Interviewer: How does a small helical protein grip a site made largely of strands, where exposed backbone needs hydrogen-bond partners and greasy side chains lie beside charged ones? That is the problem posed by the sporulation protein YabP from Heliobacteriaceae.

The target sequence is: MDVHGDKAHGFAVTDRKSITIRGVTQVGAFDEVEIYMVTVRGPLLLRGEGLQITQLNLDDKVLSVEGRIDAVQYVEEHSPQNLKQKGKNLLERLLR

The starting 70-residue minibinder is: MSIRERYRALDEKYRRKQREIARRHRENERAYERGEISLEALFVDLNDLLEAMFRQRQREFQEVRAEEQQ

The two are predicted to dock like this:
């Protein structure tokens, strides 16, 4: 199977208890309620409770997280909606 | 210690290490804001630590699994 199309970017949530995200190139910040990351399709914010990274392989561009999954949100570069989101701001500056 | 208890102990160990890395990164963010380190250094440090930790975690889980199969 061609790796380019199959591993570009995507995510799968299982039972709202875990998520695996493909196309992840960097982790920008994380704690038990929020994880900020850079994907090949732009910055992404994962929100939840009790979040724990269970797999990270940046060569394969895979990030797996366990915990209660509340939201997956793409971060727009020109959307300064919340000044309290330091991780979001840093990721946006890294992308320019 | 049972195999199940060993898996639980490893899981707890790496959850603690993960929180320590998160705390270190928040401190480094403040250093970046003060101009003491570059943005590149900030993210390289975080991602190098996480990758190293998950490689070590994988090796230790595989060791326990190998003993379970004996």
């Amino acid at each position: 199977m061609d790796v380019h199309g199959d591993k570009a970017h995507g995510f799968a949530v299982t039972d709202r208890k875990s998520i695996t995200i493909r196309g992840v190139t960097q982790v920008g910040a994380f704690d038990e309620v929020e994880i900020y990351m850079v994907t090949v399709r732009g910055p992404l914010l994962l929100r939840g409770e009790g979040l724990q990274i269970t797999q990270l392989n940046l060569d394969d561009k895979v990030l797996s997280v366990e915990g209660r999954i509340d939201a997956v949100q793409y971060v727009e570069e020109h959307s300064p909606q919340n000044l309290k989101q330091k991780g979001k701001n840093l990721l946006e500056r890294l992308l320019r | 210690m049972s195999i199940r208890e060993r898996y639980r102990a490893l899981d707890e160990k790496y959850r603690r290490k993960q929180r320590e890395i998160a705390r270190r990164h928040r401190e480094n963010e403040r250093a970046y804001e003060r101009g003491e380190i570059s943005l590149e250094a900030l993210f390289v440090d975080l991602n190098d630590l996480l990758e190293a930790m998950f490689r070590q975690r994988q090796r230790e889980f595989q060791e326990v699994r190998a003993e379970e199969q004996q």

Designer: All structures and binding effects here are computed estimates, untested by experiment. The binder starts with two helices against the target. The first brings Q18, I21 and A22 to target F30, and Q18 and H25 hydrogen-bond to target backbone. The second lays L46, L50 and F54 along a patch including target V27, I53 and L56. Each mutant is built on, and compared with, the best design so far, the incumbent.

Interviewer: Is predicted binding gained or reduced with D11E, Q18E, R26K and L50Y?

Designer: Greatly reduced. No reliable complex emerges, so I can only reason from the old contacts. Q18 donates a hydrogen bond to the backbone of target I53, which glutamate normally cannot do, and tyrosine may crowd the space L50 fills between target V27, F30 and L56.

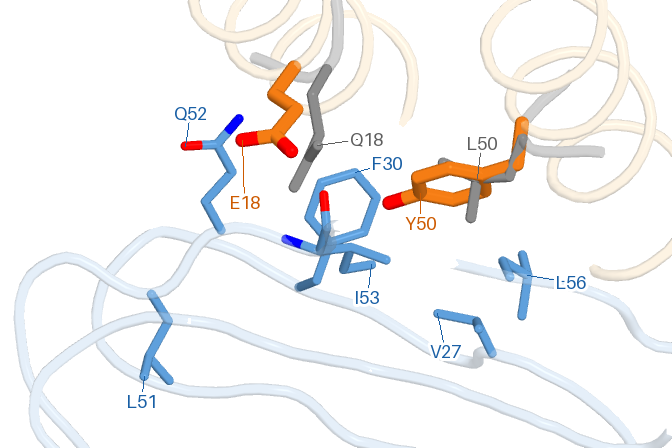
L50Y and Q18E overlaid on the earlier pose near target V27, F30 and I53, with old side chains gray, new ones orange and target residues blue. In every panel, a dashed line is a polar contact in that particular model; the text goes by what most predictions agree on, which may be fewer bonds.

Interviewer: Will R15A, Q18S, L39F and F43M let the binder engage the target more strongly?

Designer: No, far less strongly, as modelled. F39 and M43 still reach the target's L90 and L94. But A15 only grazes target Q52, and S18 loses the backbone bond and most of its contact with target F30 and I53. Those shortened side chains are the likelier cause.

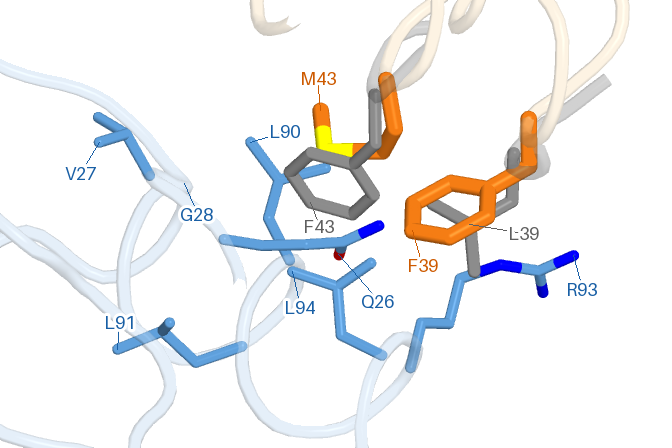
F43M and L39F beside target G28, L90, R93 and L94.

Interviewer: Hypothetically, would D11Y, F43M, E51T and F54L make binding worse or better?

Designer: Better, by prediction, and this mutant becomes the incumbent. Y11 rests against target Q52, which aspartate hardly reached. T51 gives up some contact with target L58 but removes a negative charge near target D59, plausibly easing repulsion. L54 covers the same strand as phenylalanine, and M43 keeps target G28 and L94. No single substitution can take the credit.

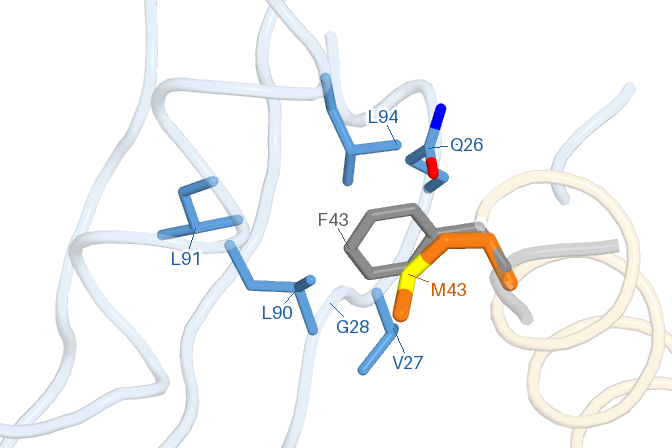
F43M near target G28, L90 and L94.

Interviewer: Characterise the expected binding outcome of Y14K, R15L, L39A and L50K.

Designer: Severely impaired, with no trustworthy placement of the binder. L50 lies among target V27, F30, I53 and L56, where burying a lysine's charge should be costly. Alanine also shortens the side chain that reached target R93 and L94.

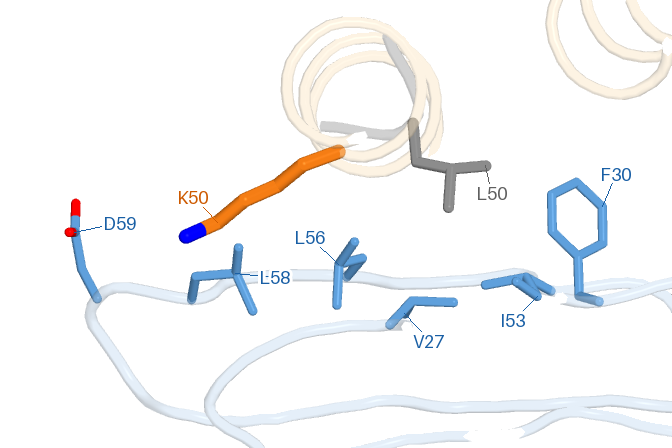
L50K superimposed on the earlier pose among target V27, F30, I53 and L56.

Interviewer: In the model, do A22F, L46Y, L50F and L54Y help or hurt?

Designer: They hurt badly, and the docking becomes uncertain. A22, L46 and L50 all touch target F30, so three new rings around it probably overfill the space. Position 54 held phenylalanine at the start, so bulk alone is a weaker objection there.

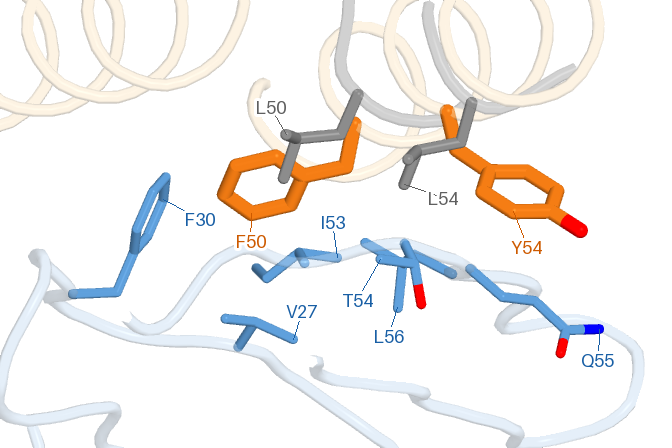
L50F and L54Y by target F30 and the I53 to L56 stretch.

Interviewer: Is modelled binding gained or reduced with Q18E, R19N, Y32R and M43Y?

Designer: Sharply reduced, without a dependable structure. Q18E again removes the donor to target I53. R19N gives up a salt bridge with target E32, and Y32R puts charge where a ring met target L90. I cannot separate these from the larger side chain at 43.

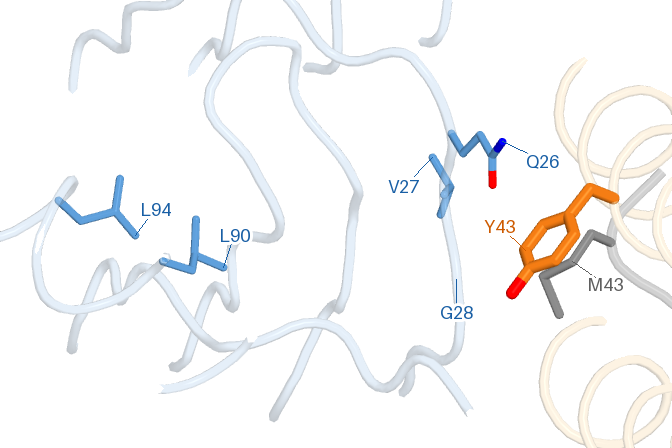
M43Y near target G28, L90 and L94.

Interviewer: Will Y11D, E29I, E33L and T51E make the binder engage more strongly?

Designer: No, about as strongly in the prediction, so the incumbent stays. I29 finds target L91 and L95, D11 hydrogen-bonds to target Q52, and E51 bonds to the backbone of target L58. Meanwhile L33 forfeits a salt bridge to target K86, and M43 leaves target L94. The gains and losses seem to cancel. Since positions 11 and 51 revert here, neither Y11 nor T51 looks indispensable.

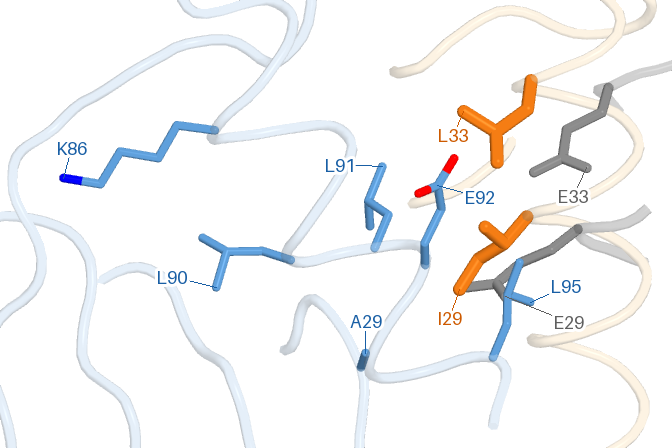
E29I and E33L near target K86, L91 and L95.

Interviewer: Would R19N, A22G, L39A and R57N make predicted binding worse or better?

Designer: Much worse. Every side chain shrinks. N19 keeps a hydrogen bond to target E32 but loses the charge pairing, G22 and A39 hardly reach target F30 and R93 respectively, and N57 lets go of target Q52 and T54. Glycine may also loosen the helix.

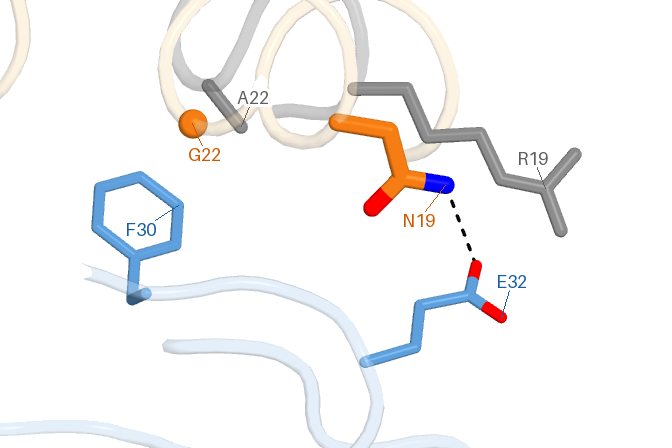
R19N and A22G opposite target E32 and F30.

Interviewer: Characterise the computed outcome of I21D, E29P, E33L and L46Q.

Designer: Heavily impaired binding, with a shifted pose. I21 and L46 both covered target F30, and their polar replacements withdraw from it. P29 and L33 find contacts around target K88 to L95, but these apparently cannot pay for exposing that ring and putting proline in a helix.

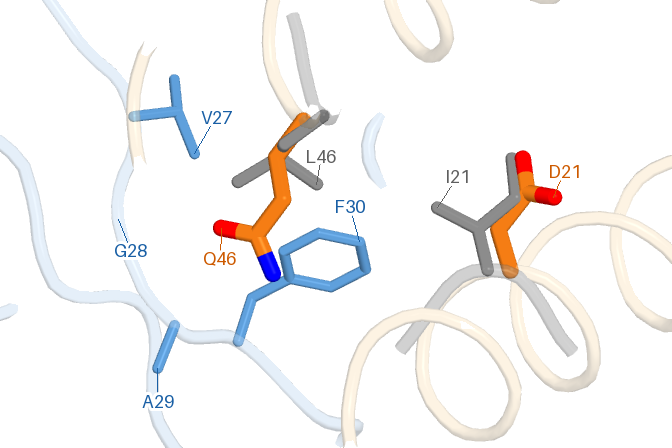
L46Q and I21D near target V27, G28 and F30.

Interviewer: Are R19N, A22P, L54Y and R57K expected to help or hurt?

Designer: To hurt greatly, and no convincing complex forms. Proline may distort the first helix just where it meets target F30. The salt bridge from R19 to target E32 is removed too, and the side chains facing target T54 both change, so blame is hard to assign.

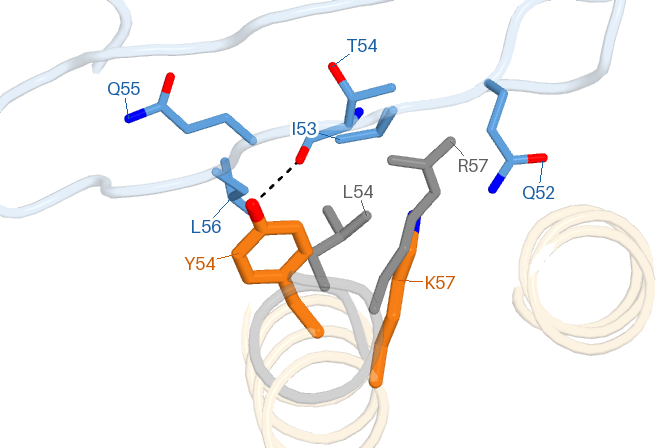
L54Y and R57K along target Q52 to L56.

Interviewer: Is predicted binding gained or reduced with E29L, E33D, N47Q and L50V?

Designer: Gained, and this becomes the incumbent. The binder shifts. L29 nestles against target G28, A29 and L94, where glutamate made little contact. D33 pairs with target R93, replacing the salt bridge to K86. The longer Q47 moves its backbone hydrogen bond from target V27 to L58, while the smaller V50 keeps only target L56.

Elsewhere, H25 adds a bond to target V27's backbone and touches F30, and Q18 adds one to target L51's backbone, though I21 slips off F30. I infer that the four substitutions together permit a better seating.

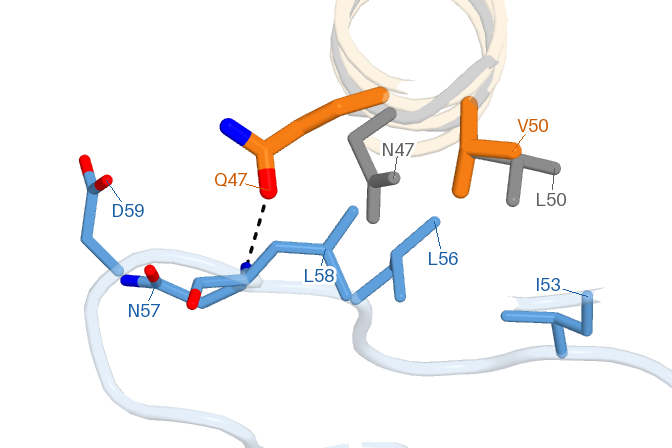
N47Q and L50V near target L56, N57 and L58, with the old binder laid onto the new pose.

Interviewer: Will H25R, D33E, L39F and L46V let the binder engage more strongly?

Designer: No, far less strongly, the model says. R25 keeps the bond to target V27 but loses the one to G28. E33 ends up beside target E92, a like charge, instead of pairing with R93. V46 is apparently too short to span target V27, F30 and L56, and F39 loses target Q26.

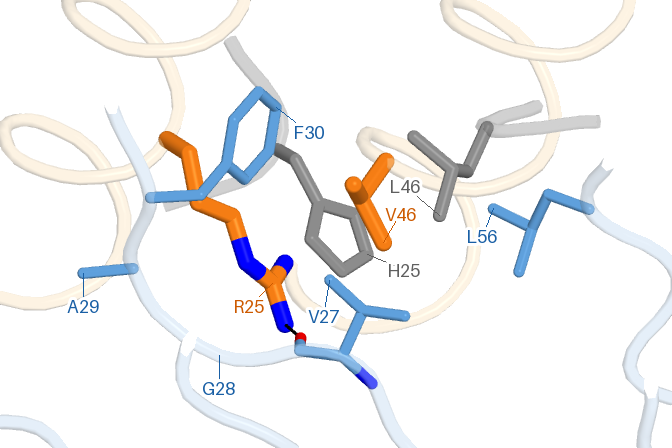
H25R and L46V near target V27, G28, F30 and L56.

Interviewer: Hypothetically, would R19A, R26P, L54N and R57K make binding worse or better?

Designer: Far worse, with the predicted placement unresolved. Alanine cannot pair with target E32. R26 now bonds to the backbone of target F30, and proline would remove that bond while straining the helix. N54 also makes the contact with target T54 more polar, whereas R57 had little contact to lose.

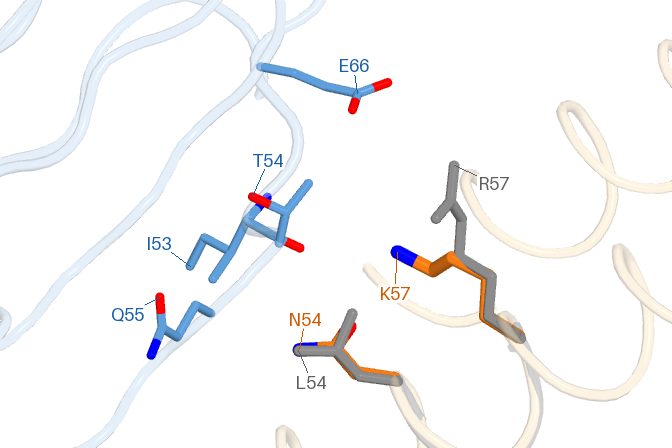
L54N and R57K overlaid on the earlier pose near target T54 and E66.

Interviewer: Characterise the predicted outcome of R15A, L29T, D33R and Q47N.

Designer: Impaired binding, a plain loss though not a drastic one. Two salt bridges go, from R15 to target E32 and from D33 to target R93. T29 leaves target G28, A29 and L94 for L95, and N47 loses the bond to target L58. R33 does touch target E92, and such new contacts may soften the loss.

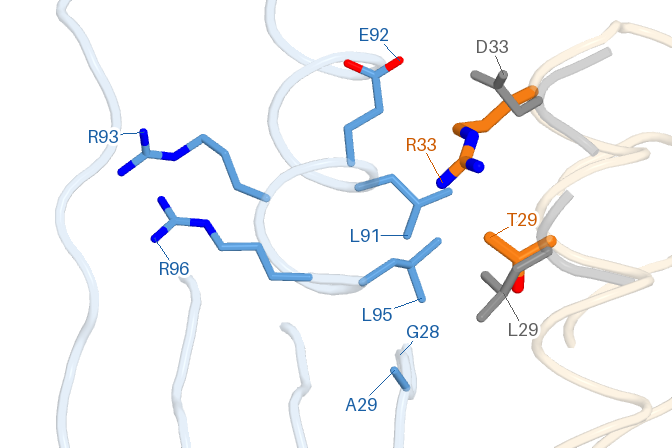
L29T and D33R near target A29, E92, R93 and L95.

Interviewer: By prediction, do Q18L, L29I, D33Q and Q47N help or hurt?

Designer: They hurt a great deal. L18 still lies against target F30 and Q52 but cannot hydrogen-bond to the backbone of L51 or I53. Q33 loses target R93, I29 moves to target L91 and L95, and N47 returns to target V27. As the pose shifts, H25 and R26 each lose a backbone bond. New greasy contacts seem a poor exchange for those polar anchors.

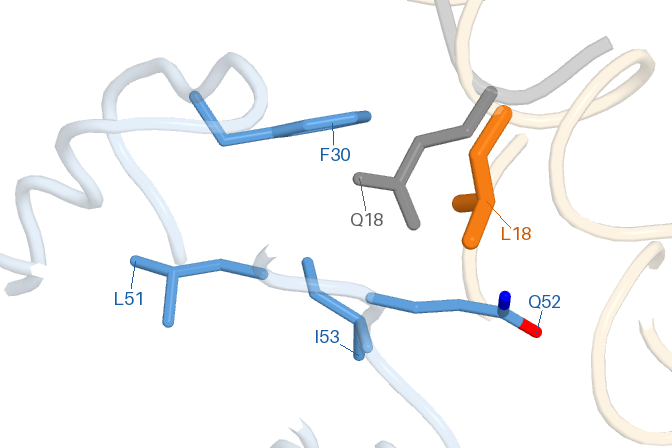
Q18L beside target F30, L51, Q52 and I53.

Interviewer: Is expected binding gained or reduced with A22V, L39W, Q47M and R57L?

Designer: Strongly reduced, and the binder docks differently. V22 leaves target F30 for L94 and L95, W39 meets target K84 and G87, and M47 lies by target Y36 and V38. Methionine cannot make glutamine's backbone bond, and added bulk may disfavor the old seating, but either explanation is an inference.

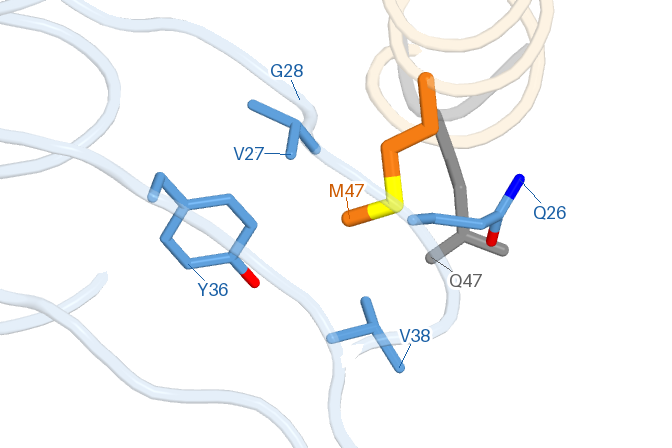
Q47M near target Q26, Y36 and V38, with the old binder laid onto the new pose.

Interviewer: Will I21L, A22L, D33E and L39I let the binder engage more strongly?

Designer: No, much less strongly in the model. L22 touches target F30 and D31, but the binder shifts, H25 loses target F30 and its bond to V27, and R26 loses its bond to target F30. Leucine may act as a wedge. E33 again misses target R93, while L21 and I39 make no lasting contact.

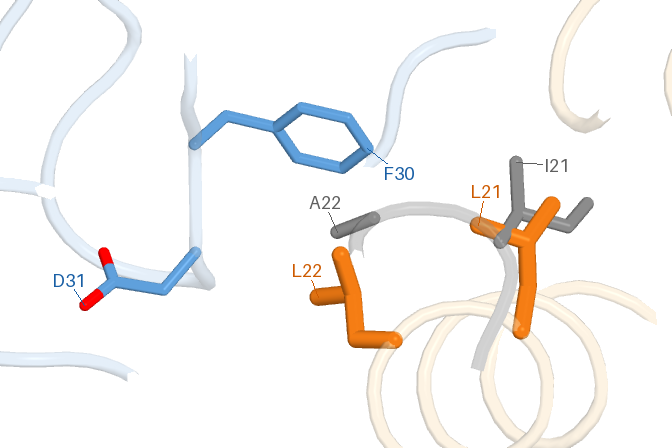
A22L and I21L near target F30 and D31.

Interviewer: Would Q18L, A22L, L29V and R30K make computed binding worse or better?

Designer: Much worse, with no credible bound structure. Q18's backbone bonds are removed, position 22 grows against target F30, and valine shortens the reach toward target A29 and L94. The binder's R30 had no stable contact, so its substitution probably matters least.

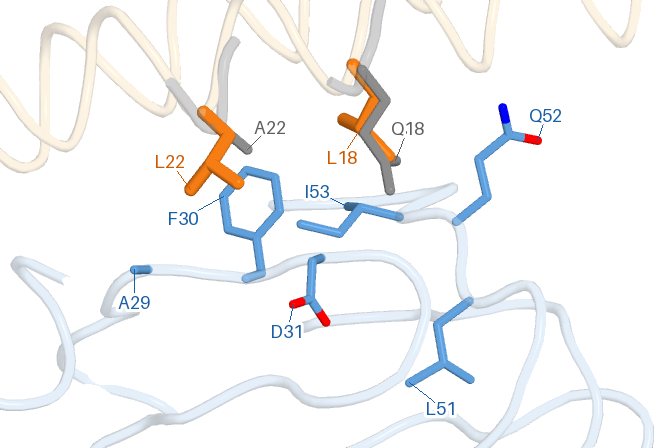
Q18L and A22L near target F30, L51 and I53.

Interviewer: Which design comes out best overall?

Designer: The incumbent carrying D11Y, F43M, E51T and F54L, followed by E29L, E33D, N47Q and L50V. It is predicted to bind far better than the start, with a confidently modelled interface.

Its sequence is: MSIRERYRALYEKYRRKQREIARRHRENLRAYDRGEISLEALMVDLQDLVTAMLRQRQREFQEVRAEEQQ

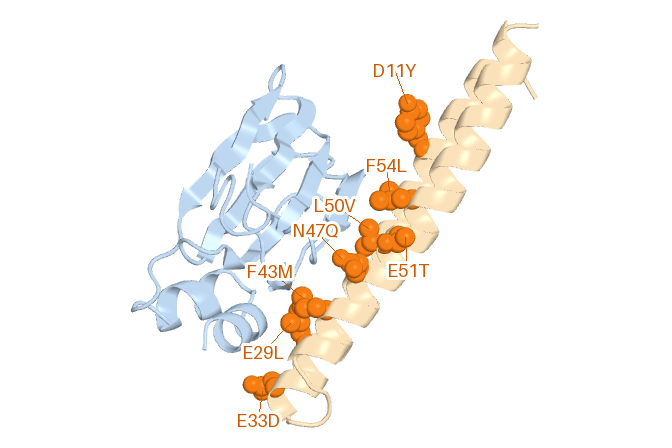
The final complex, with the target pale blue, the binder pale orange and side chains that differ from the start as orange spheres.

Interviewer: What does this target want from a binder?

Designer: The predictions favor side chains that hydrogen-bond to its exposed backbone: binder Q18 to target L51 and I53, H25 to V27 and G28, R26 to F30, and Q47 to L58. Around these they favor modest hydrophobic residues: binder A22 against target F30, L46 across V27, F30 and L56, V50 on L56, M43 by V27 and L58, and L29 between A29 and L94. Charges pair at the edges, binder R15 and R19 with target E32, and the short D33 with target R93.

They disfavor anything tried in place of alanine at 22, rings or charge at 50, loss of the glutamine at 18, and proline in the first helix. Substitutions always come in groups here, so these preferences are inferred from recurring patterns. Overall, the models favor a close fit around target F30 with the backbone hydrogen bonds intact.